User: The target is O-succinylbenzoate synthase from Bacillales: MLTNCSNHLQIFTEQTPFLSVSRIELFVIPALAVDATGHRVCLRLTSNQGIGWSELFASDTEDTIDLDRWSDLLQSFIGSVPLAPLDHFQYDKTDQDGRIIELFATAAQHILANSADSSTYKTNLEESVLRQRSVSYVSLD

The starting nanobody, numbered sequentially rather than by an antibody scheme, is: QLQLVESGGGLVQAGGSMRLSCAASRNIKGFYVGWHRQAPGKQRELVAKILLSLTGYADSVKGRFTISRDNTKNTVYLQMNSLKVEDTAVYYCAALKINSETLYWGQGTQVTVSS

Folding the sequences together gives this model.
């Protein structure tokens, strides 16, 4: 349904499926990417339809991580979140606030695309490692 | 409740520019806001949407239209450049509250692009 970049935008409707989001967590971990030092920011999304994950890389030299601001933005997504409006946003790499909201949307799409059983098992193993390596952790509910 | 009022429509020559405004009766920070349009005899289509700082556009308007918001004025704008006759439509502002499933519509503003 949402796999083609040439799809037109979905109109707003109250009949759009919703995801009931109960928890959003951020794990901030020192990391390396191609020719850059920085951090992985991993997002875990807990919902009535399962758990979703997403991540981004934040370069030490080009990006800013502001967990207080990002937490404030993400708090708007605790509750009943309409899914169709989350598709087909343009991401502006110079907009750090937009990056965290896109990270949320990616985790939500992960929930919709995946089997909950397989995701749950892998998530538990990665959570232990992520917690040990995190320099910062946030949990919203 | 939220009330939405569109303004800024009218008559414009092809190739011209126009800016629409969608004024909200209260703070819209936690809302998805979108501009829809409906041309005579056609179905309504979403042309631009904004959620916080994230924007999205229909292919037919990419590069020509820009959506933005000013939360201090509770207003969402649609800047329309390089207008074409096929952009002629009634333009509607809609807002969907993120965590309460409530959808609000404005009454629309007419945009007419003449050749």
């Amino acid at each position: 349904m949402l796999t083609n970049c040439s799809n037109h935008l979905q109109i707003f409707t109250e009949q759009t499926p919703f995801l009931s989001v109960s928890r959003i967590e951020l794990f901030v971990i020192p990391a390396l990417a191609v020719d850059a030092t920085g951090h992985r920011v991993c997002l875990r999304l807990t919902s009535n339809q399962g758990i979703g994950w997403s991540e981004l890389f934040a370069s030490d030299t080009e990006d800013t991580i502001d967990l207080d601001r990002w937490s404030d933005l993400l708090q708007s997504f605790i509750g009943s979140v309409p899914l169709a409006p989350l598709d087909h946003f343009q991401y502006d790499k110079t907009d750090q606030d937009g990056r965290i909201i896109e990270l949320f949307a990616t985790a939500a799409q992960h929930i919709l695309a995946n089997s909950a059983d397989s995701s749950t098992y892998k998530t538990n193993l990665e959570e232990s490692v992520l917690r040990q390596r995190s320099v910062s952790y946030v949990s919203l509910d | 409740q939220l009330q939405l009022v569109e303004s800024g429509g009218g008559l414009v020559q092809a190739g011209g520019s126009m800016r629409l405004s969608c004024a909200a009766s209260r703070n819209i920070k936690g809302f998805y806001v979108g501009w829809h349009r409906q041309a005579p005899g056609k179905q309504r289509e979403l042309v631009a949407k904004i959620l916080l700082s994230l924007t999205g556009y229909a292919d037919s308007v990419k590069g020509r239209f820009t959506i933005s918001r000013d939360n201090t004025k509770n207003t969402v704008y649609l800047q329309m450049n390089s207008l074409k006759v096929e952009d002629t439509a009634v333009y509607y502002c809609a807002a969907l509250k993120i965590n309460s499933e409530t959808l609000y519509w404005g009454q629309g503003t007419q945009v007419t692009v003449s050749s």

All structures and binding outcomes here are computed predictions, with no experiments behind them.

Does I50->V, in the binder's CDR2, compromise binding relative to the starting design?

Advisor: No, it is predicted to match it. Isoleucine and valine both only graze the target's F89, so the lost methyl group probably contributes little to the interface. The starting design remains the parent.

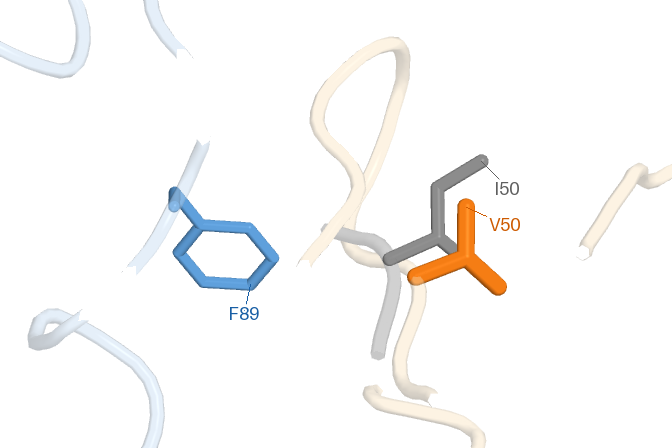
I50->V beside target F89, with the old side chain gray, the new one orange and the target blue. Here and below, any dashes link polar atoms that lie close in one sampled model; the text goes by what most predictions agree on, which may be fewer bonds.

User: Say what K49->A/L51->E/I98->W, spanning CDR2 and CDR3, does to the interaction.

Advisor: It is predicted to loosen it greatly. In the parent, binder K49 lies against target L9, F12 and F89 and hydrogen-bonds to the backbone of P85 and D87. Binder L51 rests on target F77 and F89, and binder I98 on target S76 and F77. The mutant cannot be placed reliably, so its contacts are unknown. Lost hydrogen bonds, a charge among aromatic rings and added bulk could each hurt, but none can be singled out. The parent stays.

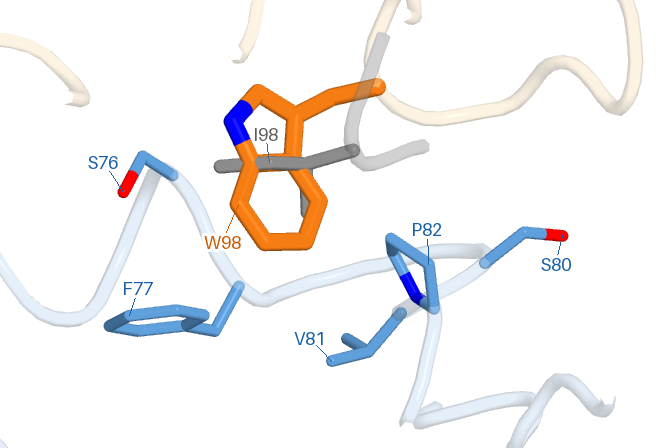
I98->W with target S76, F77, S80, V81 and P82.

User: Up, down or flat: how does L52->F in CDR2 affect binding?

Advisor: Up, by prediction. The leucine touches target L73 and I101, and phenylalanine keeps both while reaching F77, suggesting that the ring fills this hydrophobic patch better. Elsewhere, binder Y32 gains a hydrogen bond to the target's P82 backbone and binder L103 loses one to target E14, among other shifts. This design becomes the parent.

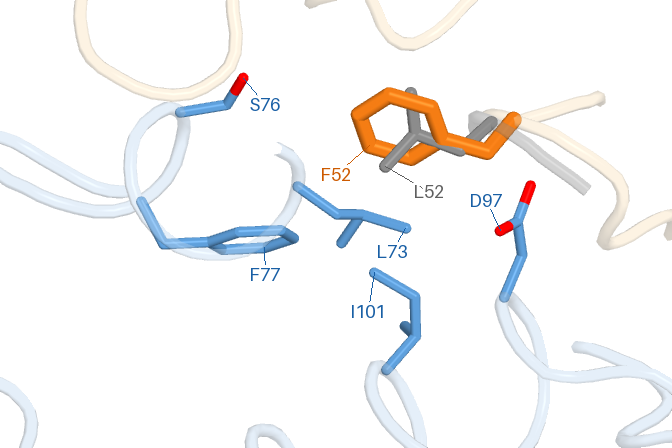
L52->F with target L73, F77 and I101.

User: Would you expect L54->Y in CDR2 to destabilise the complex?

Advisor: Yes, the complex is predicted to be less stable. Leucine already sits among target F89, Y91, G98 and I101. Tyrosine keeps these and adds Q90, so the contacts alone do not explain the decline, though the ring may be too bulky here. The parent keeps L54.

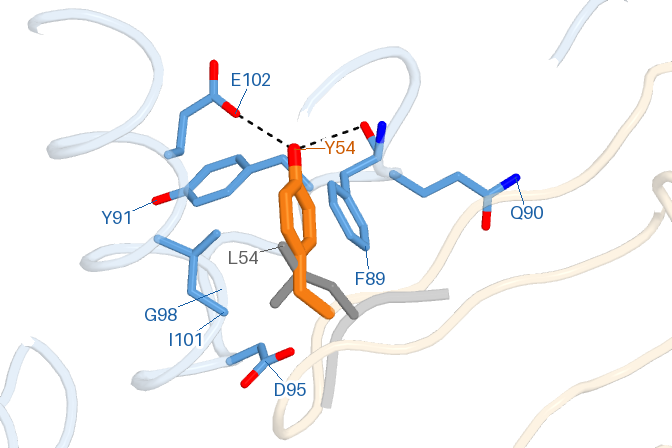
L54->Y among target F89, Q90, Y91, G98 and I101.

User: Label L96->A in CDR3 as gain, loss or neutral for binding.

Advisor: Neutral, as modelled. Leucine meets target P82, whereas alanine meets F12. Nearby, CDR2 picks up contacts with target H88 and D97, while hydrogen bonds to the target's P82 and P85 backbone disappear. These changes may offset one another, and the mutation is not carried forward.

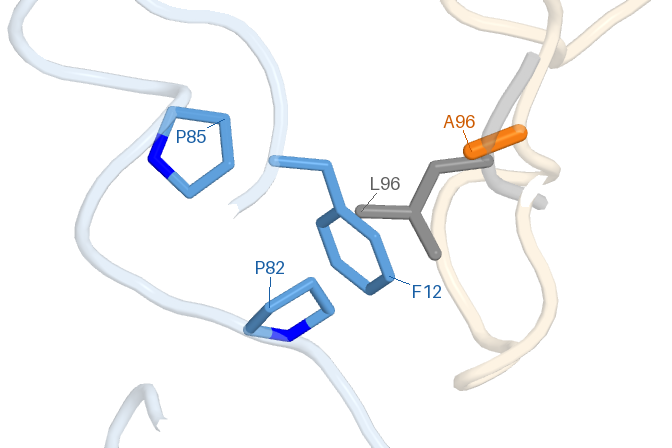
L96->A near target F12, P82 and P85.

User: Does T55->H in CDR2 compromise binding relative to the parent?

Advisor: No, predicted binding is about the same. Both residues make a backbone-to-backbone hydrogen bond with target Q90, which needs no particular side chain. Binder N99 also comes against target I78, without evident benefit. The parent is unchanged.

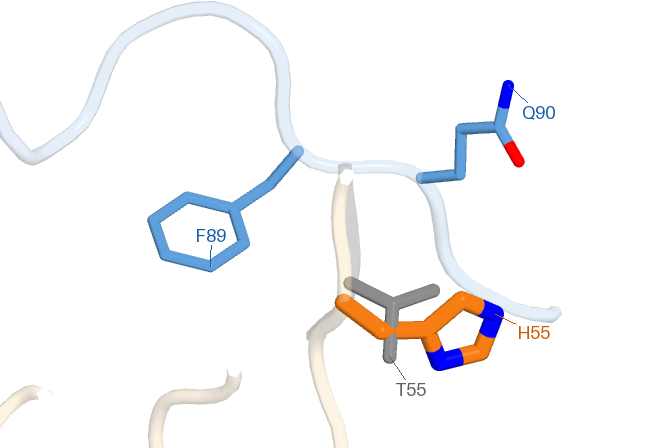
T55->H beside target F89 and Q90.

User: What does T55->M do to the interaction?

Advisor: Nothing notable; the modelled interaction holds. Methionine preserves the same main-chain bond to target Q90. Binder Y32 loses its hydrogen bond to the target's P82 backbone at no apparent cost. The parent keeps T55.

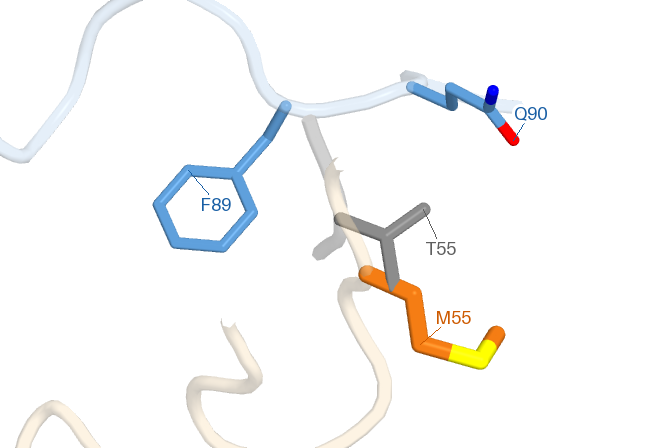
T55->M beside target F89 and Q90.

User: Is binding up, down or flat with I50->W?

Advisor: Down, in the prediction. Like isoleucine, tryptophan only brushes target F89, and binder A94 even gains a contact with target F12. The contacts offer no explanation, although such a large ring might disturb how CDR2 sits on the nanobody. The mutation is dropped.

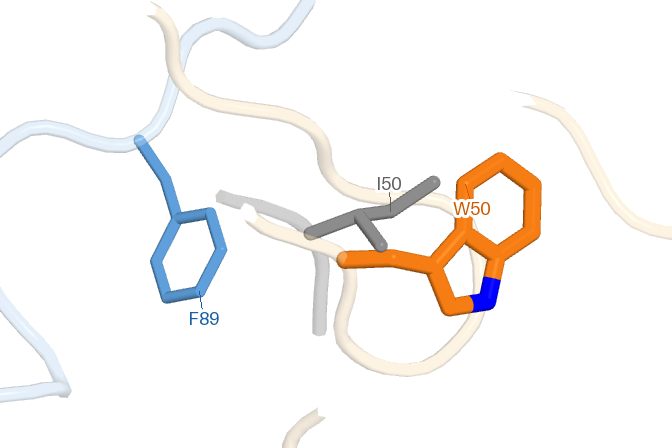
I50->W beside target F89.

User: Would you expect I98->Y in CDR3 to destabilise the complex?

Advisor: Yes, lower stability is expected. Isoleucine contacts target S76, F77 and V81, and tyrosine extends this to P82, P85 and L86. However, the binder shifts position, and its Y32 loses contact with target F12 and L86, along with its bond to P82. The new ring seems to gain its contacts at a neighbour's expense. The parent stays.

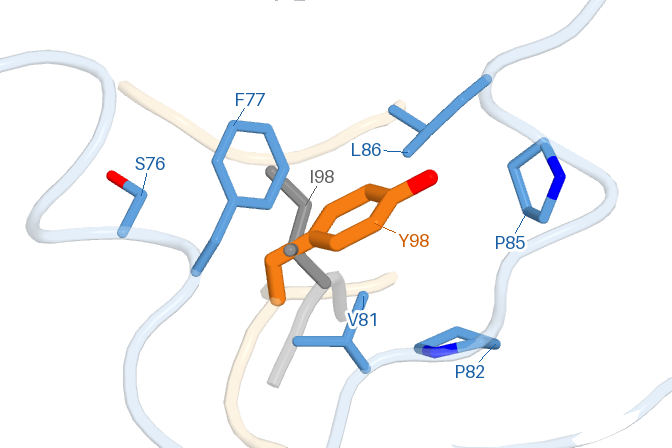
I98->Y with target S76, F77, V81, P82, P85 and L86.

User: Is N99->Y in CDR3 a gain, a loss or neutral?

Advisor: A large predicted loss. The asparagine hydrogen-bonds to the backbone of target S76 and I78 and lies against G79. With tyrosine, no dependable bound arrangement emerges. A compact amide probably suits this exposed stretch of backbone in a way an aromatic ring cannot. The parent keeps N99.

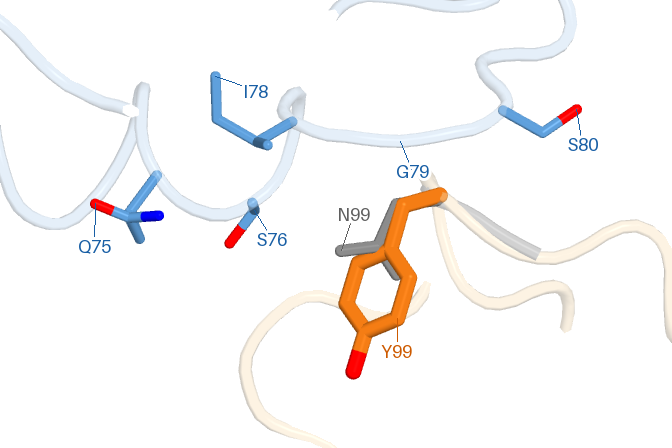
N99->Y with target S76, I78, G79 and S80.

User: Does T55->V compromise binding?

Advisor: No, it is computed to match the parent, which stays. Valine resembles threonine in shape but lacks its hydroxyl, and the backbone bond to target Q90 persists. Together with histidine and methionine, it suggests that this position works mainly through its main chain.

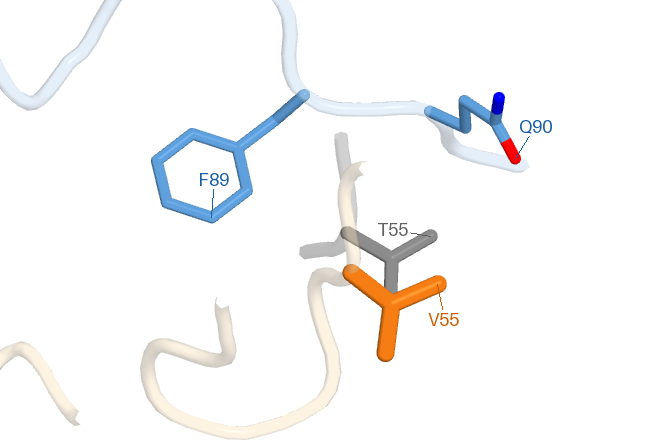
T55->V beside target F89 and Q90.

User: Say what Y32->F in CDR1 does to the interaction.

Advisor: It tightens the predicted interaction. Removing the hydroxyl gives up the hydrogen bond and packing with target P82, but the ring stays against F12, P85, L86 and F89. In such nonpolar surroundings, burying a hydroxyl may cost more than its bond repays. Binder N99 also gains a backbone bond with target S80, and binder L46 replaces R44 against target I11. This design becomes the parent.

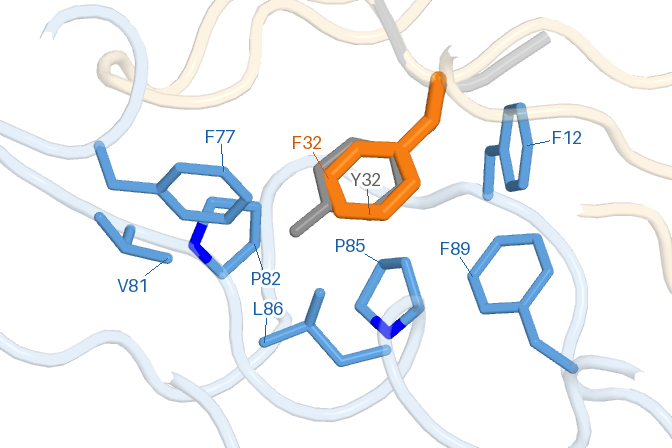
Y32->F among target F12, P82, P85, L86 and F89.

User: Up, down or flat for G34->M in CDR1?

Advisor: Down, as computed. Glycine hardly reaches target F12, while methionine presses against it. In exchange, binder F32 loses target F12, and framework residue H36 loses both target I11 and its hydrogen bond to the F12 backbone. Binder E101 gains a bond to target S80, evidently too little to compensate. Glycine probably leaves room for its neighbours to engage, and the parent keeps it.

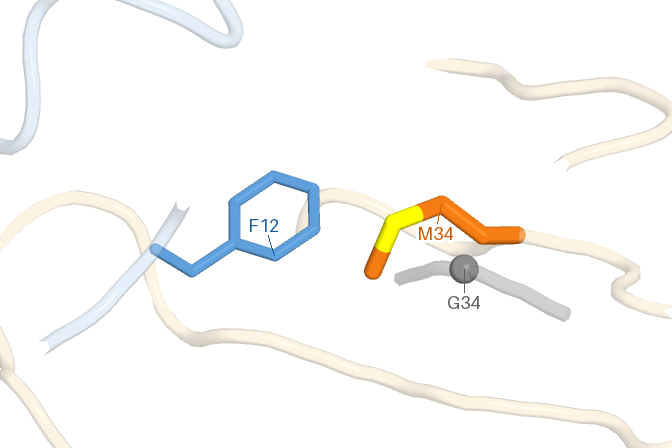
G34->M beside target F12.

User: Would you expect I98->T to destabilise the complex?

Advisor: No, it is predicted to stabilise it greatly. Isoleucine offers only nonpolar contact with target S76 and F77. Threonine stays against F77 and adds a hydrogen bond to the S76 backbone. A small branched residue with a hydroxyl appears well matched to a site where a ring adjoins polar backbone. This design becomes the parent.

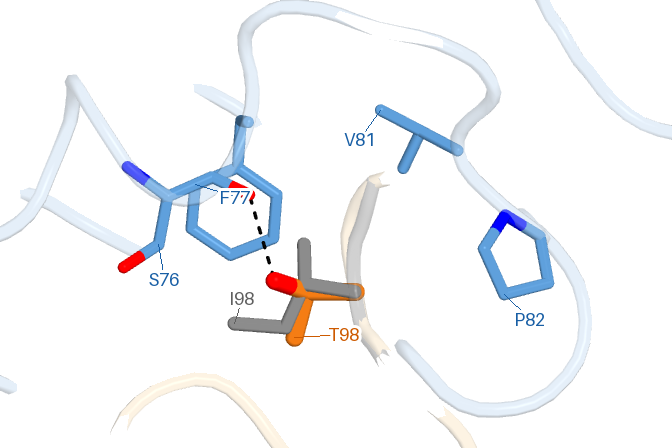
I98->T with target S76, F77, V81 and P82.

User: Label N99->I as gain, loss or neutral.

Advisor: A loss, and a large one in the prediction. Asparagine touches target S76, F77 and G79, bonds to the I78 backbone and pairs its main chain with S80. Isoleucine retains only the F77 and G79 contacts, and binder S100 also loses its backbone bond to target S80. As with tyrosine, the missing amide seems to leave CDR3 poorly anchored. The parent stays.

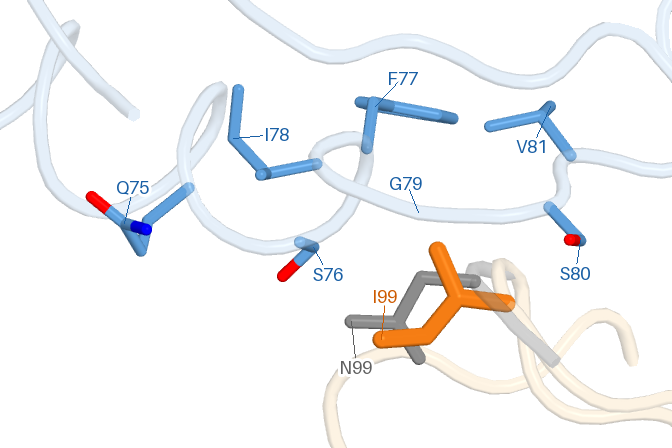
N99->I with target S76, F77, I78, G79 and S80.

User: Does L54->V/L96->I/S100->G, across CDR2 and CDR3, compromise binding?

Advisor: No, it is a predicted improvement. Binder V54 keeps leucine's contacts with target F89, Y91, G98 and I101. Binder I96 holds target P82 but gives up F12, and binder G100 preserves serine's backbone bond with target S80. That target serine gains a contact from binder E101 and loses its bond with binder N99. These small shifts do not clearly explain the gain, and no single mutation can be credited. All three pass into the new parent.

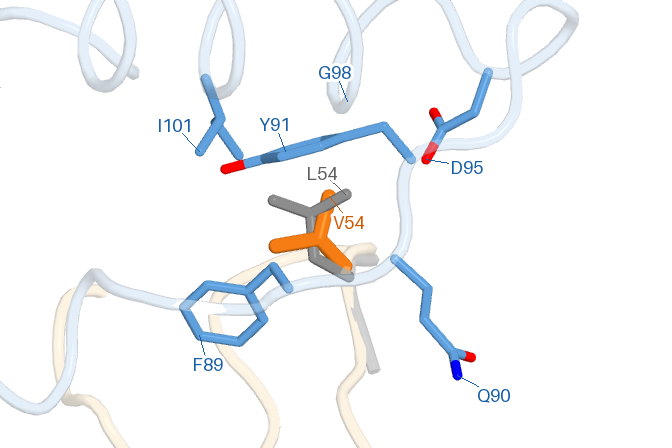
L54->V among target F89, Y91, G98 and I101.

User: What does G100->R in CDR3 do to the interaction?

Advisor: Nothing notable; it is expected to hold. Arginine makes the same backbone bond to target S80 as glycine, so the side chain seems to matter little. Binder I96 gains contacts with target F12 and F18, and binder N99 regains its bond to target S80, with no net advantage. The parent keeps G100.

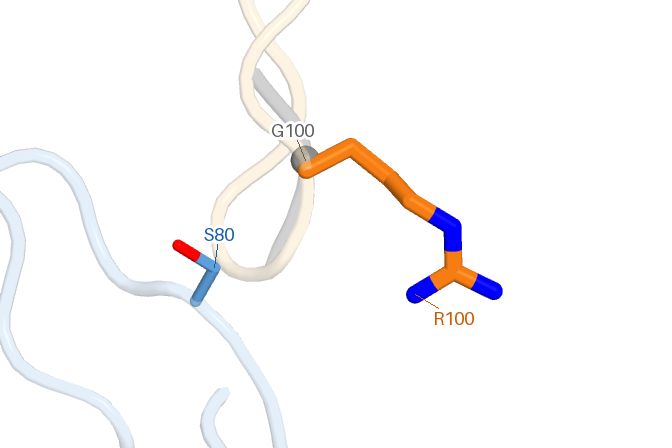
G100->R beside target S80.

User: Up, down or flat: how does T98->R affect binding?

Advisor: Sharply down, by prediction. Both residues touch target S76 and F77 and bond to the S76 backbone, so the contacts do not account for the drop. Arginine's length or charge may be hard to accommodate, and tyrosine's result also points to limited room. The parent keeps T98.

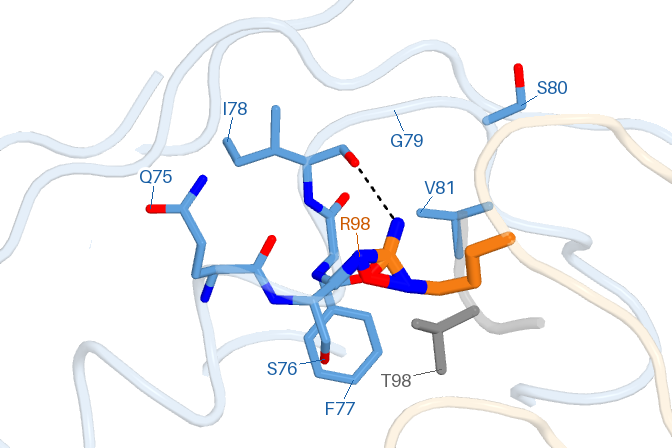
T98->R with target S76, F77 and their neighbours.

User: Which design is best overall?

Advisor: The one carrying Y32->F/L52->F/L54->V/L96->I/I98->T/S100->G. It is predicted to bind far better than the starting nanobody, with a confidently modelled interface.

Its sequence is: QLQLVESGGGLVQAGGSMRLSCAASRNIKGFFVGWHRQAPGKQRELVAKILFSVTGYADSVKGRFTISRDNTKNTVYLQMNSLKVEDTAVYYCAAIKTNGETLYWGQGTQVTVSS

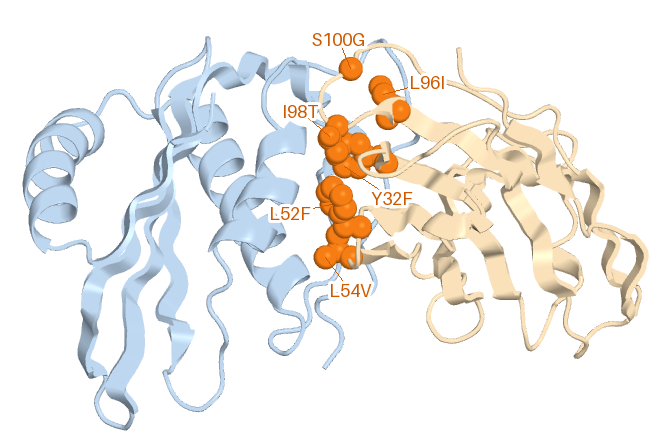
The final complex, with the target pale blue, the binder pale orange and side chains that differ from the start as orange spheres.

User: What does this target want from a binder?

Advisor: The predictions favor hydrophobic packing of the right size, combined with hydrogen bonds to the target's backbone. Phenylalanine suits binder position 32, against target F12, P85, L86 and F89, and position 52, against target L73 and I101. Modest aliphatic residues serve at binder positions 51 and 54. Binder H36, L46, K49 and L103 surround target F12, and binder S53 and E101 bond to target D95 and S80 respectively, though none of these six is tested alone.

In CDR3, the predictions favor small polar side chains, T98 and N99, that bond to the target's backbone at S76 and I78. Binder positions 55 and 100 bond through their own main chain and accept varied side chains, while 96 tolerates alanine.

They disfavor bulky residues at binder positions 50, 54 and 98, filling the space beside G34 with methionine, and replacing the N99 amide with an aromatic or aliphatic group. On this surface, a larger side chain can touch more of the target and still lower predicted binding.